Client: My target is a NUDIX domain protein from Alphaproteobacteria: MPKPVDPVEQSAALAWRRKKKRGLEYLLVTSRDTGRWVLPKGYVADGHTPPSSAAKEAWEEAGIRGEIADREIGRYCYRKLEIKGGGTLNVAVFPLKVAELADSWPEKSQRTRKWMDPEAAAKAVAEPELKTLLAAFARQFAETD

My starting antibody Fv is: VH: QVQLQQSGAELVRPGTSVKISCKASGYNFTDYDLGWVKQRPGHGLEWIGDIYPGSGDTNYNEKFKGKATLTADTSSSTAYMQLSSLTSEDSAVYFCATLDEGSRYWGQGTTLTVSS VL: DIQMTQSSSSFSVSLGDRTTITCKASEDVEEVHAWFQQKPGNAPRLLISGGKYLKTGVPSRFSGSGSGKDYTLSITSLQTEDVATYYCQQSYDDVYTFGGGTKLEIK

This is the structural model for those sequences.
């Protein structure tokens, strides 16, 4: 029996769509602090489940409307900036099938968003475990389609 | 606020080349794909191709391969489209535009006239 | 390439009327579809993305519907400022394609 995983601290949306020739693509955003490419993410908000909180972050950070999955596909860790208190956070990742991108959303002026294929997305993000998770989802997506 | 400022109108002879510029401001130029659209009078809109200035990667409509060359200069936040071997069929208004399916910012257009 | 066909090149309509513009794709574009408005001398303006999602600042008399291959733009209570050419577009494929355009004119 696998052991229970740690409680979810943060949740993230792996926002995806399918294009005719390029296939699967992920929507990434720039972080406000460093400008690095990341998934929309945040602490699980009061009154939300981890997936519903990830969907909320996807809307606030990237203007994404869509359907979030109930089950996480994996986790990754990252280290907070020392000015933010430091420490390591784990992030549960939930796939979100994108229905639409809005042209006005809460953090529009603070972040850029971009569609990337899984290889480009994996190269763009910093965290090794996140790179692996992005590649793994793409393989599973291809096997079930 | 996002602005895309294109270079001015061009009047050129057949067989020559022209380079149209698109200067971006109000956003991080290297973070967004930038595309080019051709519009001839009475012929609607055609997508030429796009470039990601952060990497220089390009994607072309097959109809415009060999005709159009897309480049970007990140130090000046300027994208370029060169059109070669000009004919009267190349006379059109050309637009640059940011590529984000939720938002689209356009340049003002550049009129190219190829006169024999 | 995916061909986008708009059924009419022009319509003459009366102020206050409802009108619709149709767009047919040669293959399923999975709702990766947009409508643009263009007035003479201006760049196109994005009205609707995802087949049905109205963009900020676009009046609520505009609406979009459809799925798969078939998409419709509707304008209720037509106003003088709605006189323009309307284009559909798919961006499901790498090569984006537009419909031929539909020009709305006032009777």

How does it sit?

Consultant: The structures and the effect of each substitution are computed predictions, not measurements. I number each chain sequentially and mark antibody residues heavy or light; all others are the target's. Light CDR3 lies along a basic loop, Lys19 to Arg22, and light CDR2 meets Ala99 to Asp103. The heavy chain reaches Arg17, Lys19, Lys108 and the strand from Thr112 to Lys114.

Client: Heavy Glu101 forms salt bridges with Arg17 and Lys19, while light Lys55 touches Glu100, Leu101 and Asp103. Does heavy Glu101Pro/light Lys55Arg do anything to binding?

Consultant: Yes, it weakens predicted binding. Heavy Pro101 rests on Leu101, and light Arg55 pairs only with Asp103. The bridges to Arg17, Lys19, Glu100 and Arg113 go, which probably explains the loss. We keep the start as the working design.

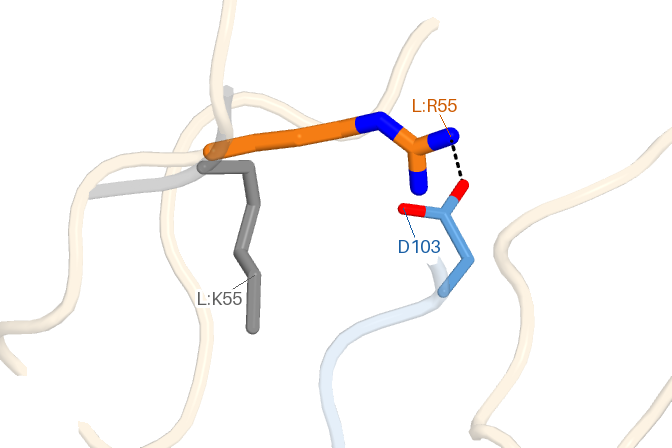
Light Lys55Arg beside Asp103, with the old side chain gray, the new one orange and target residues blue. Only one of the repeated predictions is pictured each time, with dashes for its possible hydrogen bonds; a bond that most other predictions lack is treated as absent in the text.

Client: Light Tyr53 lies against Ala99 and Glu100. Rank heavy Glu101Pro/light Tyr53Phe against the working design.

Consultant: The working design is predicted to bind far more strongly. The antibody shifts, light Phe53 keeps only Ala99, and heavy Pro101 merely grazes the target. Proline's lack of charge may again matter.

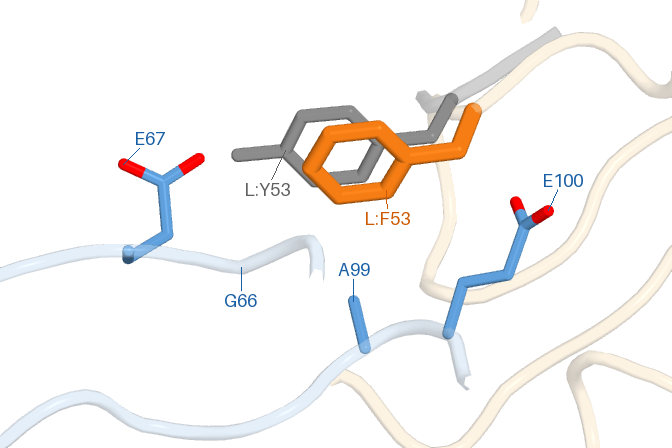
Light Tyr53Phe with Gly66, Glu67, Ala99 and Glu100.

Client: Heavy Tyr32 rests on Thr112, and heavy Ser103 brushes Lys108, Arg113 and their surroundings. Does heavy Tyr32Leu/Ser103Gly help or hurt?

Consultant: It hurts predicted binding badly. Neither new residue holds a contact, and heavy Asp100 loses Arg113. Removing the ring and adding a flexible glycine may loosen these loops.

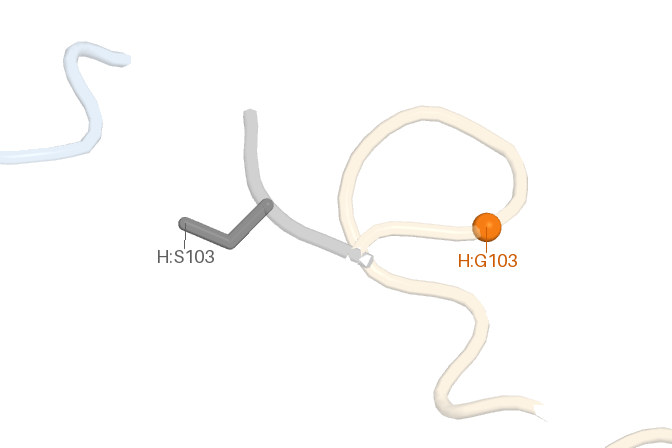
Heavy Ser103Gly, with no target residue close enough to draw.

Client: Heavy Asp33 pairs with Lys114, and heavy Asp100 with Arg113. I claim heavy Asp33Trp/Asp100Gln binds about as well as the working design. True or false?

Consultant: False; it is predicted to bind worse. The pose moves, heavy Trp33 only skims Arg22, and heavy Gln100 finds no steady partner. Removing two acids from a basic surface is the likely cost.

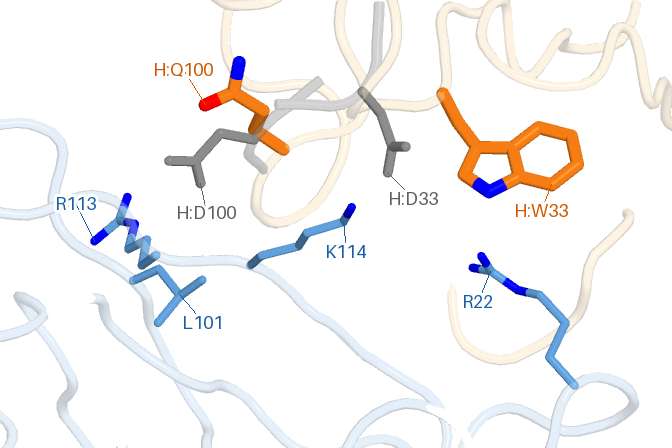
Heavy Asp33Trp/Asp100Gln with Arg22, Leu101, Arg113 and Lys114.

Client: Light Asp94 pairs with Arg22, and light Tyr53 covers Ala99 and Glu100. Briefly, how does light Tyr53Lys/Asp94Glu change binding?

Consultant: It sharply erodes predicted binding. Light Lys53 bridges to Glu100, but light Glu94 leaves Arg22 for Lys21 as the antibody shifts. Suitable charges apparently cannot stand in for shape and reach.

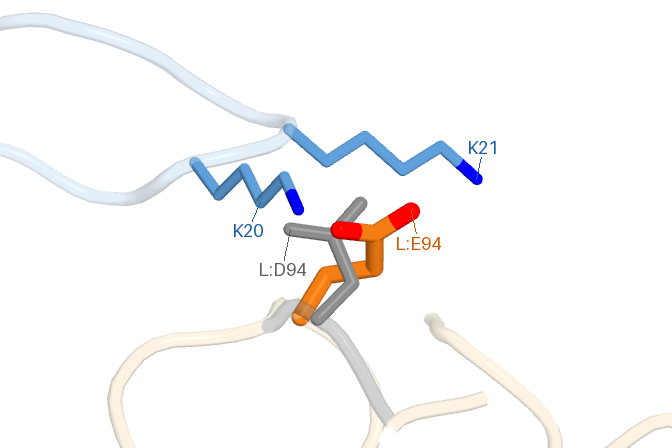
Light Asp94Glu with Lys20 and Lys21.

Client: Light Lys55 bridges to Glu100, and light Val95 has no steady contact. Does light Lys55Arg/Val95Pro do anything?

Consultant: Yes, it strengthens predicted binding and becomes the working design. Light Arg55 bridges both Glu100 and Asp103 while keeping the hydrogen bond to Leu101's backbone. Light Pro95 makes no steady contact but may stiffen its loop: light Asp94 gains a backbone bond to Lys21. Heavy Asp50 and Asn59 also engage Arg22. Neither substitution can take sole credit.

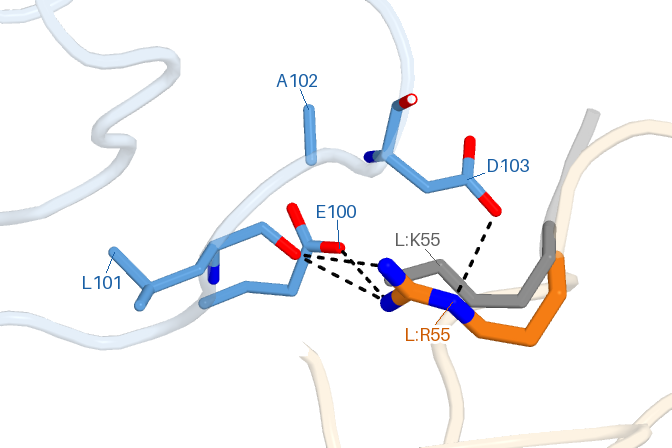
Light Lys55Arg with Glu100, Leu101, Ala102 and Asp103.

Client: Heavy Asn59 now leans on Arg22, and light Glu27 pairs with Lys20. Which binds more strongly, heavy Asn59Ser/light Glu27Met or the working design?

Consultant: The working design, by a wide predicted margin. Light Met27 loses Lys20, heavy Ser59 only grazes the loop, and heavy Asp50 swaps Arg22 for Lys21 in a shifted pose. The original pair may hold that loop in register.

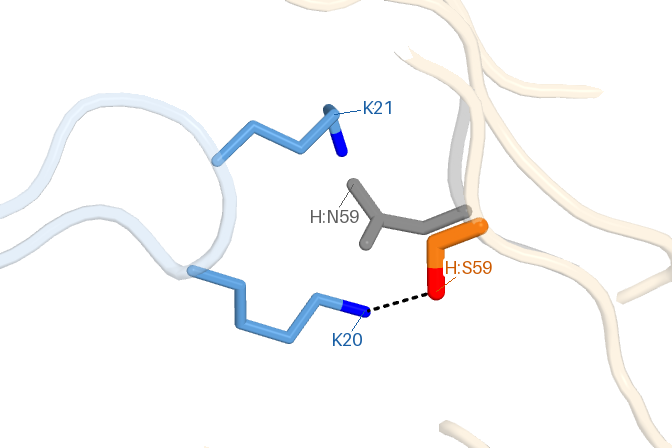
Heavy Asn59Ser with Lys20 and Lys21.

Client: Heavy Asp100 bridges to Arg113. Light Tyr92 lies along Lys19 and Lys20, bonding backbone to backbone with Lys20. Does heavy Asp100Pro/light Tyr92Asn help or hurt?

Consultant: It hurts greatly in the prediction. No reliable arrangement emerges, so I can only suspect the lost charge and ring.

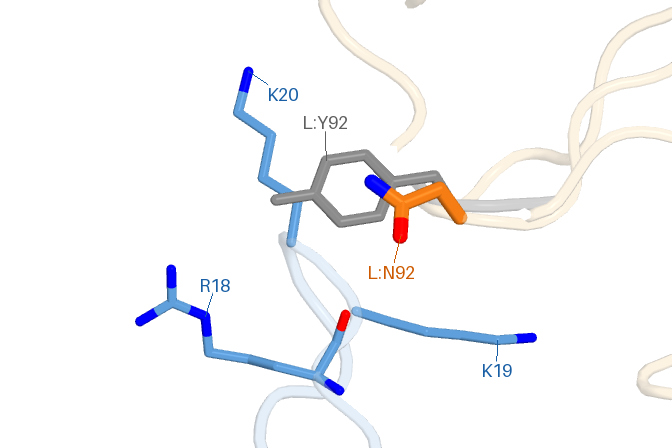
Light Tyr92Asn overlaid on the working design's pose, with Arg18, Lys19 and Lys20.

Client: Heavy Asp100 holds Arg113, but heavy Glu101 currently has no steady partner. Heavy Asp100Gly/Glu101Pro leaves binding about equal: true or false?

Consultant: False; predicted binding falls. Heavy Gly100 drops the bridge, heavy Pro101 just brushes Arg17 and Leu101, and light Thr56 loses a hydrogen bond to Asp103. This loop probably benefits from being acidic.

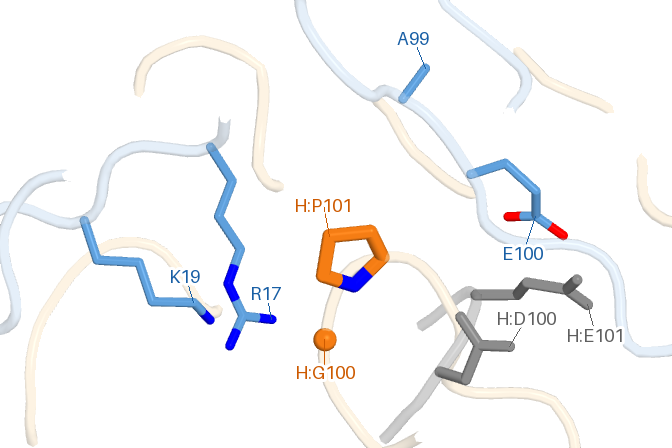
Heavy Asp100Gly/Glu101Pro with Arg17, Lys19, Ala99 and Glu100.

Client: Heavy Tyr32 touches Thr112, and light Asp94 holds Lys21 and Arg22. What does heavy Tyr32Leu/light Asp94Gln do?

Consultant: It reduces predicted binding. Heavy Leu32 loses Thr112, and light Gln94 keeps only the backbone bond to Lys21. The pose moves and heavy Asp50 and Asn59 also release Arg22, suggesting these contacts depend on one another.

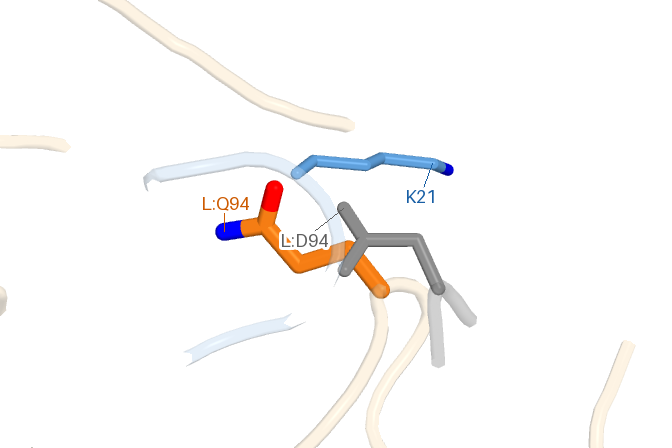
Light Asp94Gln with Lys21.

Client: Light Tyr53 sits against Glu100, and light Ser91's backbone bonds to Lys19. Does light Tyr53Arg/Ser91Trp affect binding?

Consultant: Yes, predicted binding is much weaker, and the antibody's placement is too uncertain to read contacts. Tryptophan might crowd the space serine occupies.

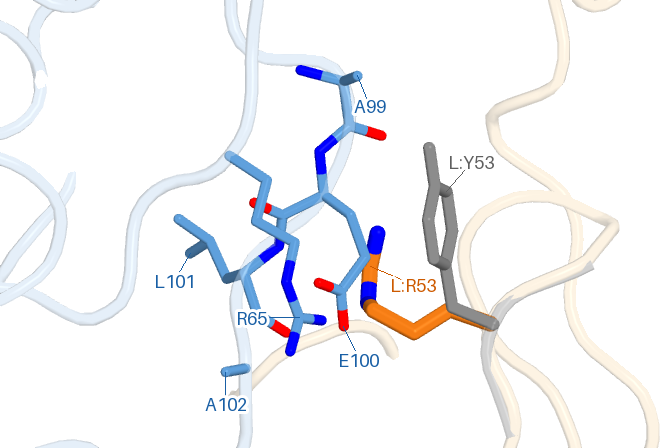
Light Tyr53Arg overlaid on the working design's pose, with Arg65 and Ala99 to Ala102.

Client: Beside that serine, light Asp93 bridges Lys20 and Lys21. How does light Ser91Gly/Asp93Asn rank against the working design?

Consultant: Far below it in predicted binding. Light Gly91 loses the bond to Lys19, and light Asn93 merely rests on Lys20. Asparagine has aspartate's size without its charge, so the lost bridges plausibly contribute.

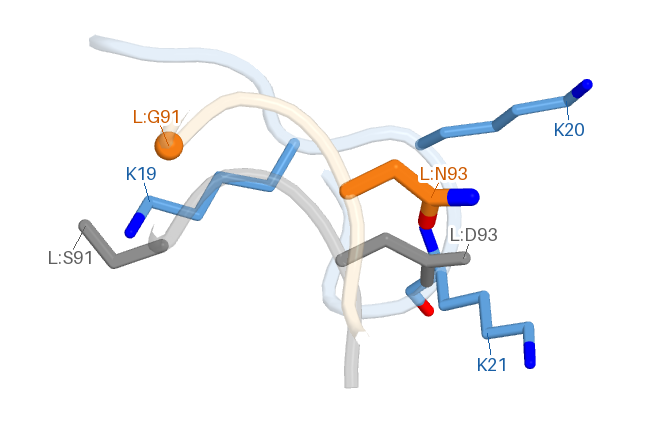
Light Ser91Gly/Asp93Asn with Lys19, Lys20 and Lys21.

Client: Light Tyr53 meets Glu100, and light Tyr92 lines Lys19 and Lys20. Does light Tyr53His/Tyr92Glu help or hurt?

Consultant: It is predicted to hurt a great deal. Light His53 still touches Glu100, while light Glu92 bonds to Lys20's backbone without forming a salt bridge and loses Lys19. The pose shifts, and light Arg55 releases Glu100 and Leu101. The tyrosines may supply packing that these replacements cannot.

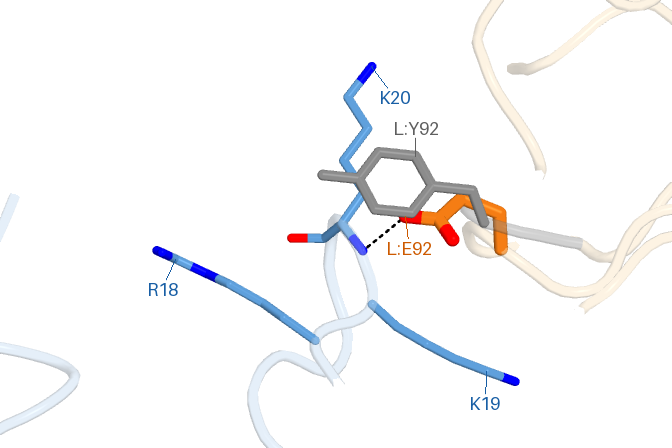
Light Tyr92Glu with Arg18, Lys19 and Lys20.

Client: Heavy Asp33 pairs with Lys114, and heavy Tyr52 leans on it. Heavy Asp33Glu/Tyr52Asp binds about as well as the working design: true or false?

Consultant: False; it is predicted to bind better and becomes the working design. Heavy Asp52 takes over Lys114, and the longer heavy Glu33 reaches Arg22. Heavy Thr30's backbone also bonds to Lys114, and heavy Arg104 pairs with Asp103. The two acids seem to divide the work between two basic residues.

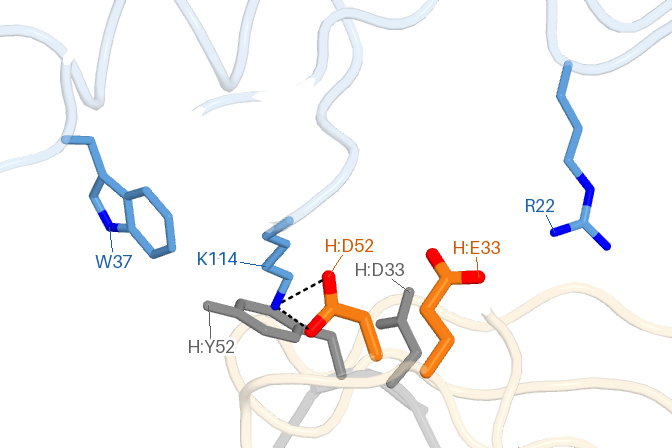
Heavy Asp33Glu/Tyr52Asp with Arg22, Trp37 and Lys114.

Client: Light Thr56 bonds to Asp103 through both backbone and side chain, and light Tyr92 still lines Lys19 and Lys20. How does light Thr56Met/Tyr92Arg change binding?

Consultant: It severely erodes predicted binding. Both backbone bonds survive, but light Met56 lacks threonine's hydroxyl bond, and light Arg92 loses Lys19. Extra positive charge probably suits this basic loop poorly.

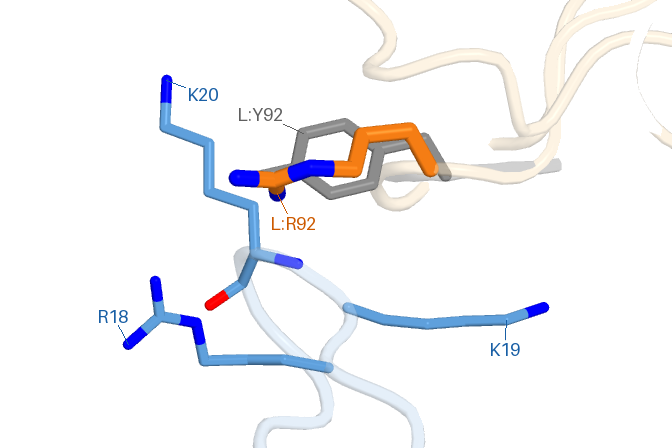
Light Tyr92Arg with Arg18, Lys19 and Lys20.

Client: Which design is best overall?

Consultant: The one carrying light Lys55Arg/Val95Pro and heavy Asp33Glu/Tyr52Asp. It has a confidently modelled interface and is predicted to bind far better than the start.

Its sequence is: VH: QVQLQQSGAELVRPGTSVKISCKASGYNFTDYELGWVKQRPGHGLEWIGDIDPGSGDTNYNEKFKGKATLTADTSSSTAYMQLSSLTSEDSAVYFCATLDEGSRYWGQGTTLTVSS VL: DIQMTQSSSSFSVSLGDRTTITCKASEDVEEVHAWFQQKPGNAPRLLISGGKYLRTGVPSRFSGSGSGKDYTLSITSLQTEDVATYYCQQSYDDPYTFGGGTKLEIK

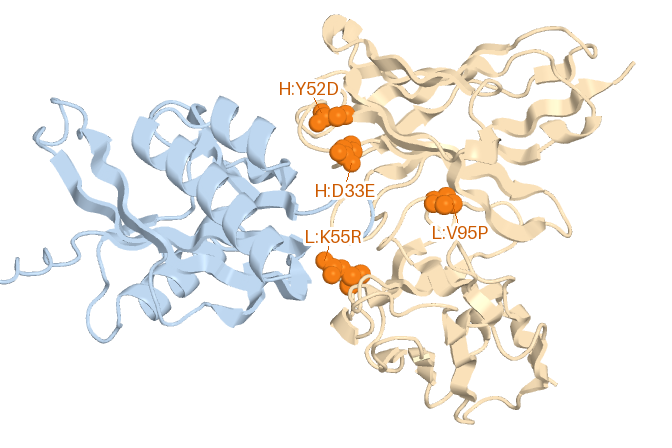
The whole final complex, with the target pale blue, the antibody pale orange and side chains that differ from the start as orange spheres.

Client: What does this target want from a binder?

Consultant: The predictions favor well-placed acids facing its basic residues: heavy Glu33, heavy Asp50 and light Asp94 around Arg22, heavy Asp52 at Lys114, heavy Asp100 at Arg113, heavy Glu101 at Arg17, and light Glu27 and Asp93 near Lys20. The acidic patch of Glu100 and Asp103 suits light Arg55, with light Thr56's hydroxyl alongside. Light Tyr53 and Tyr92 provide aromatic packing, next to a light CDR3 with small Ser91 and Pro95.

The predictions disfavor neutralizing those acids, putting proline at heavy 100 or 101, and replacing light Tyr53, light Tyr92 or heavy Tyr32. Charge matching alone appears insufficient, since candidates with complementary charges at light 53 or 92 fare much worse. Every candidate pairs two substitutions, so each single-position preference remains an inference.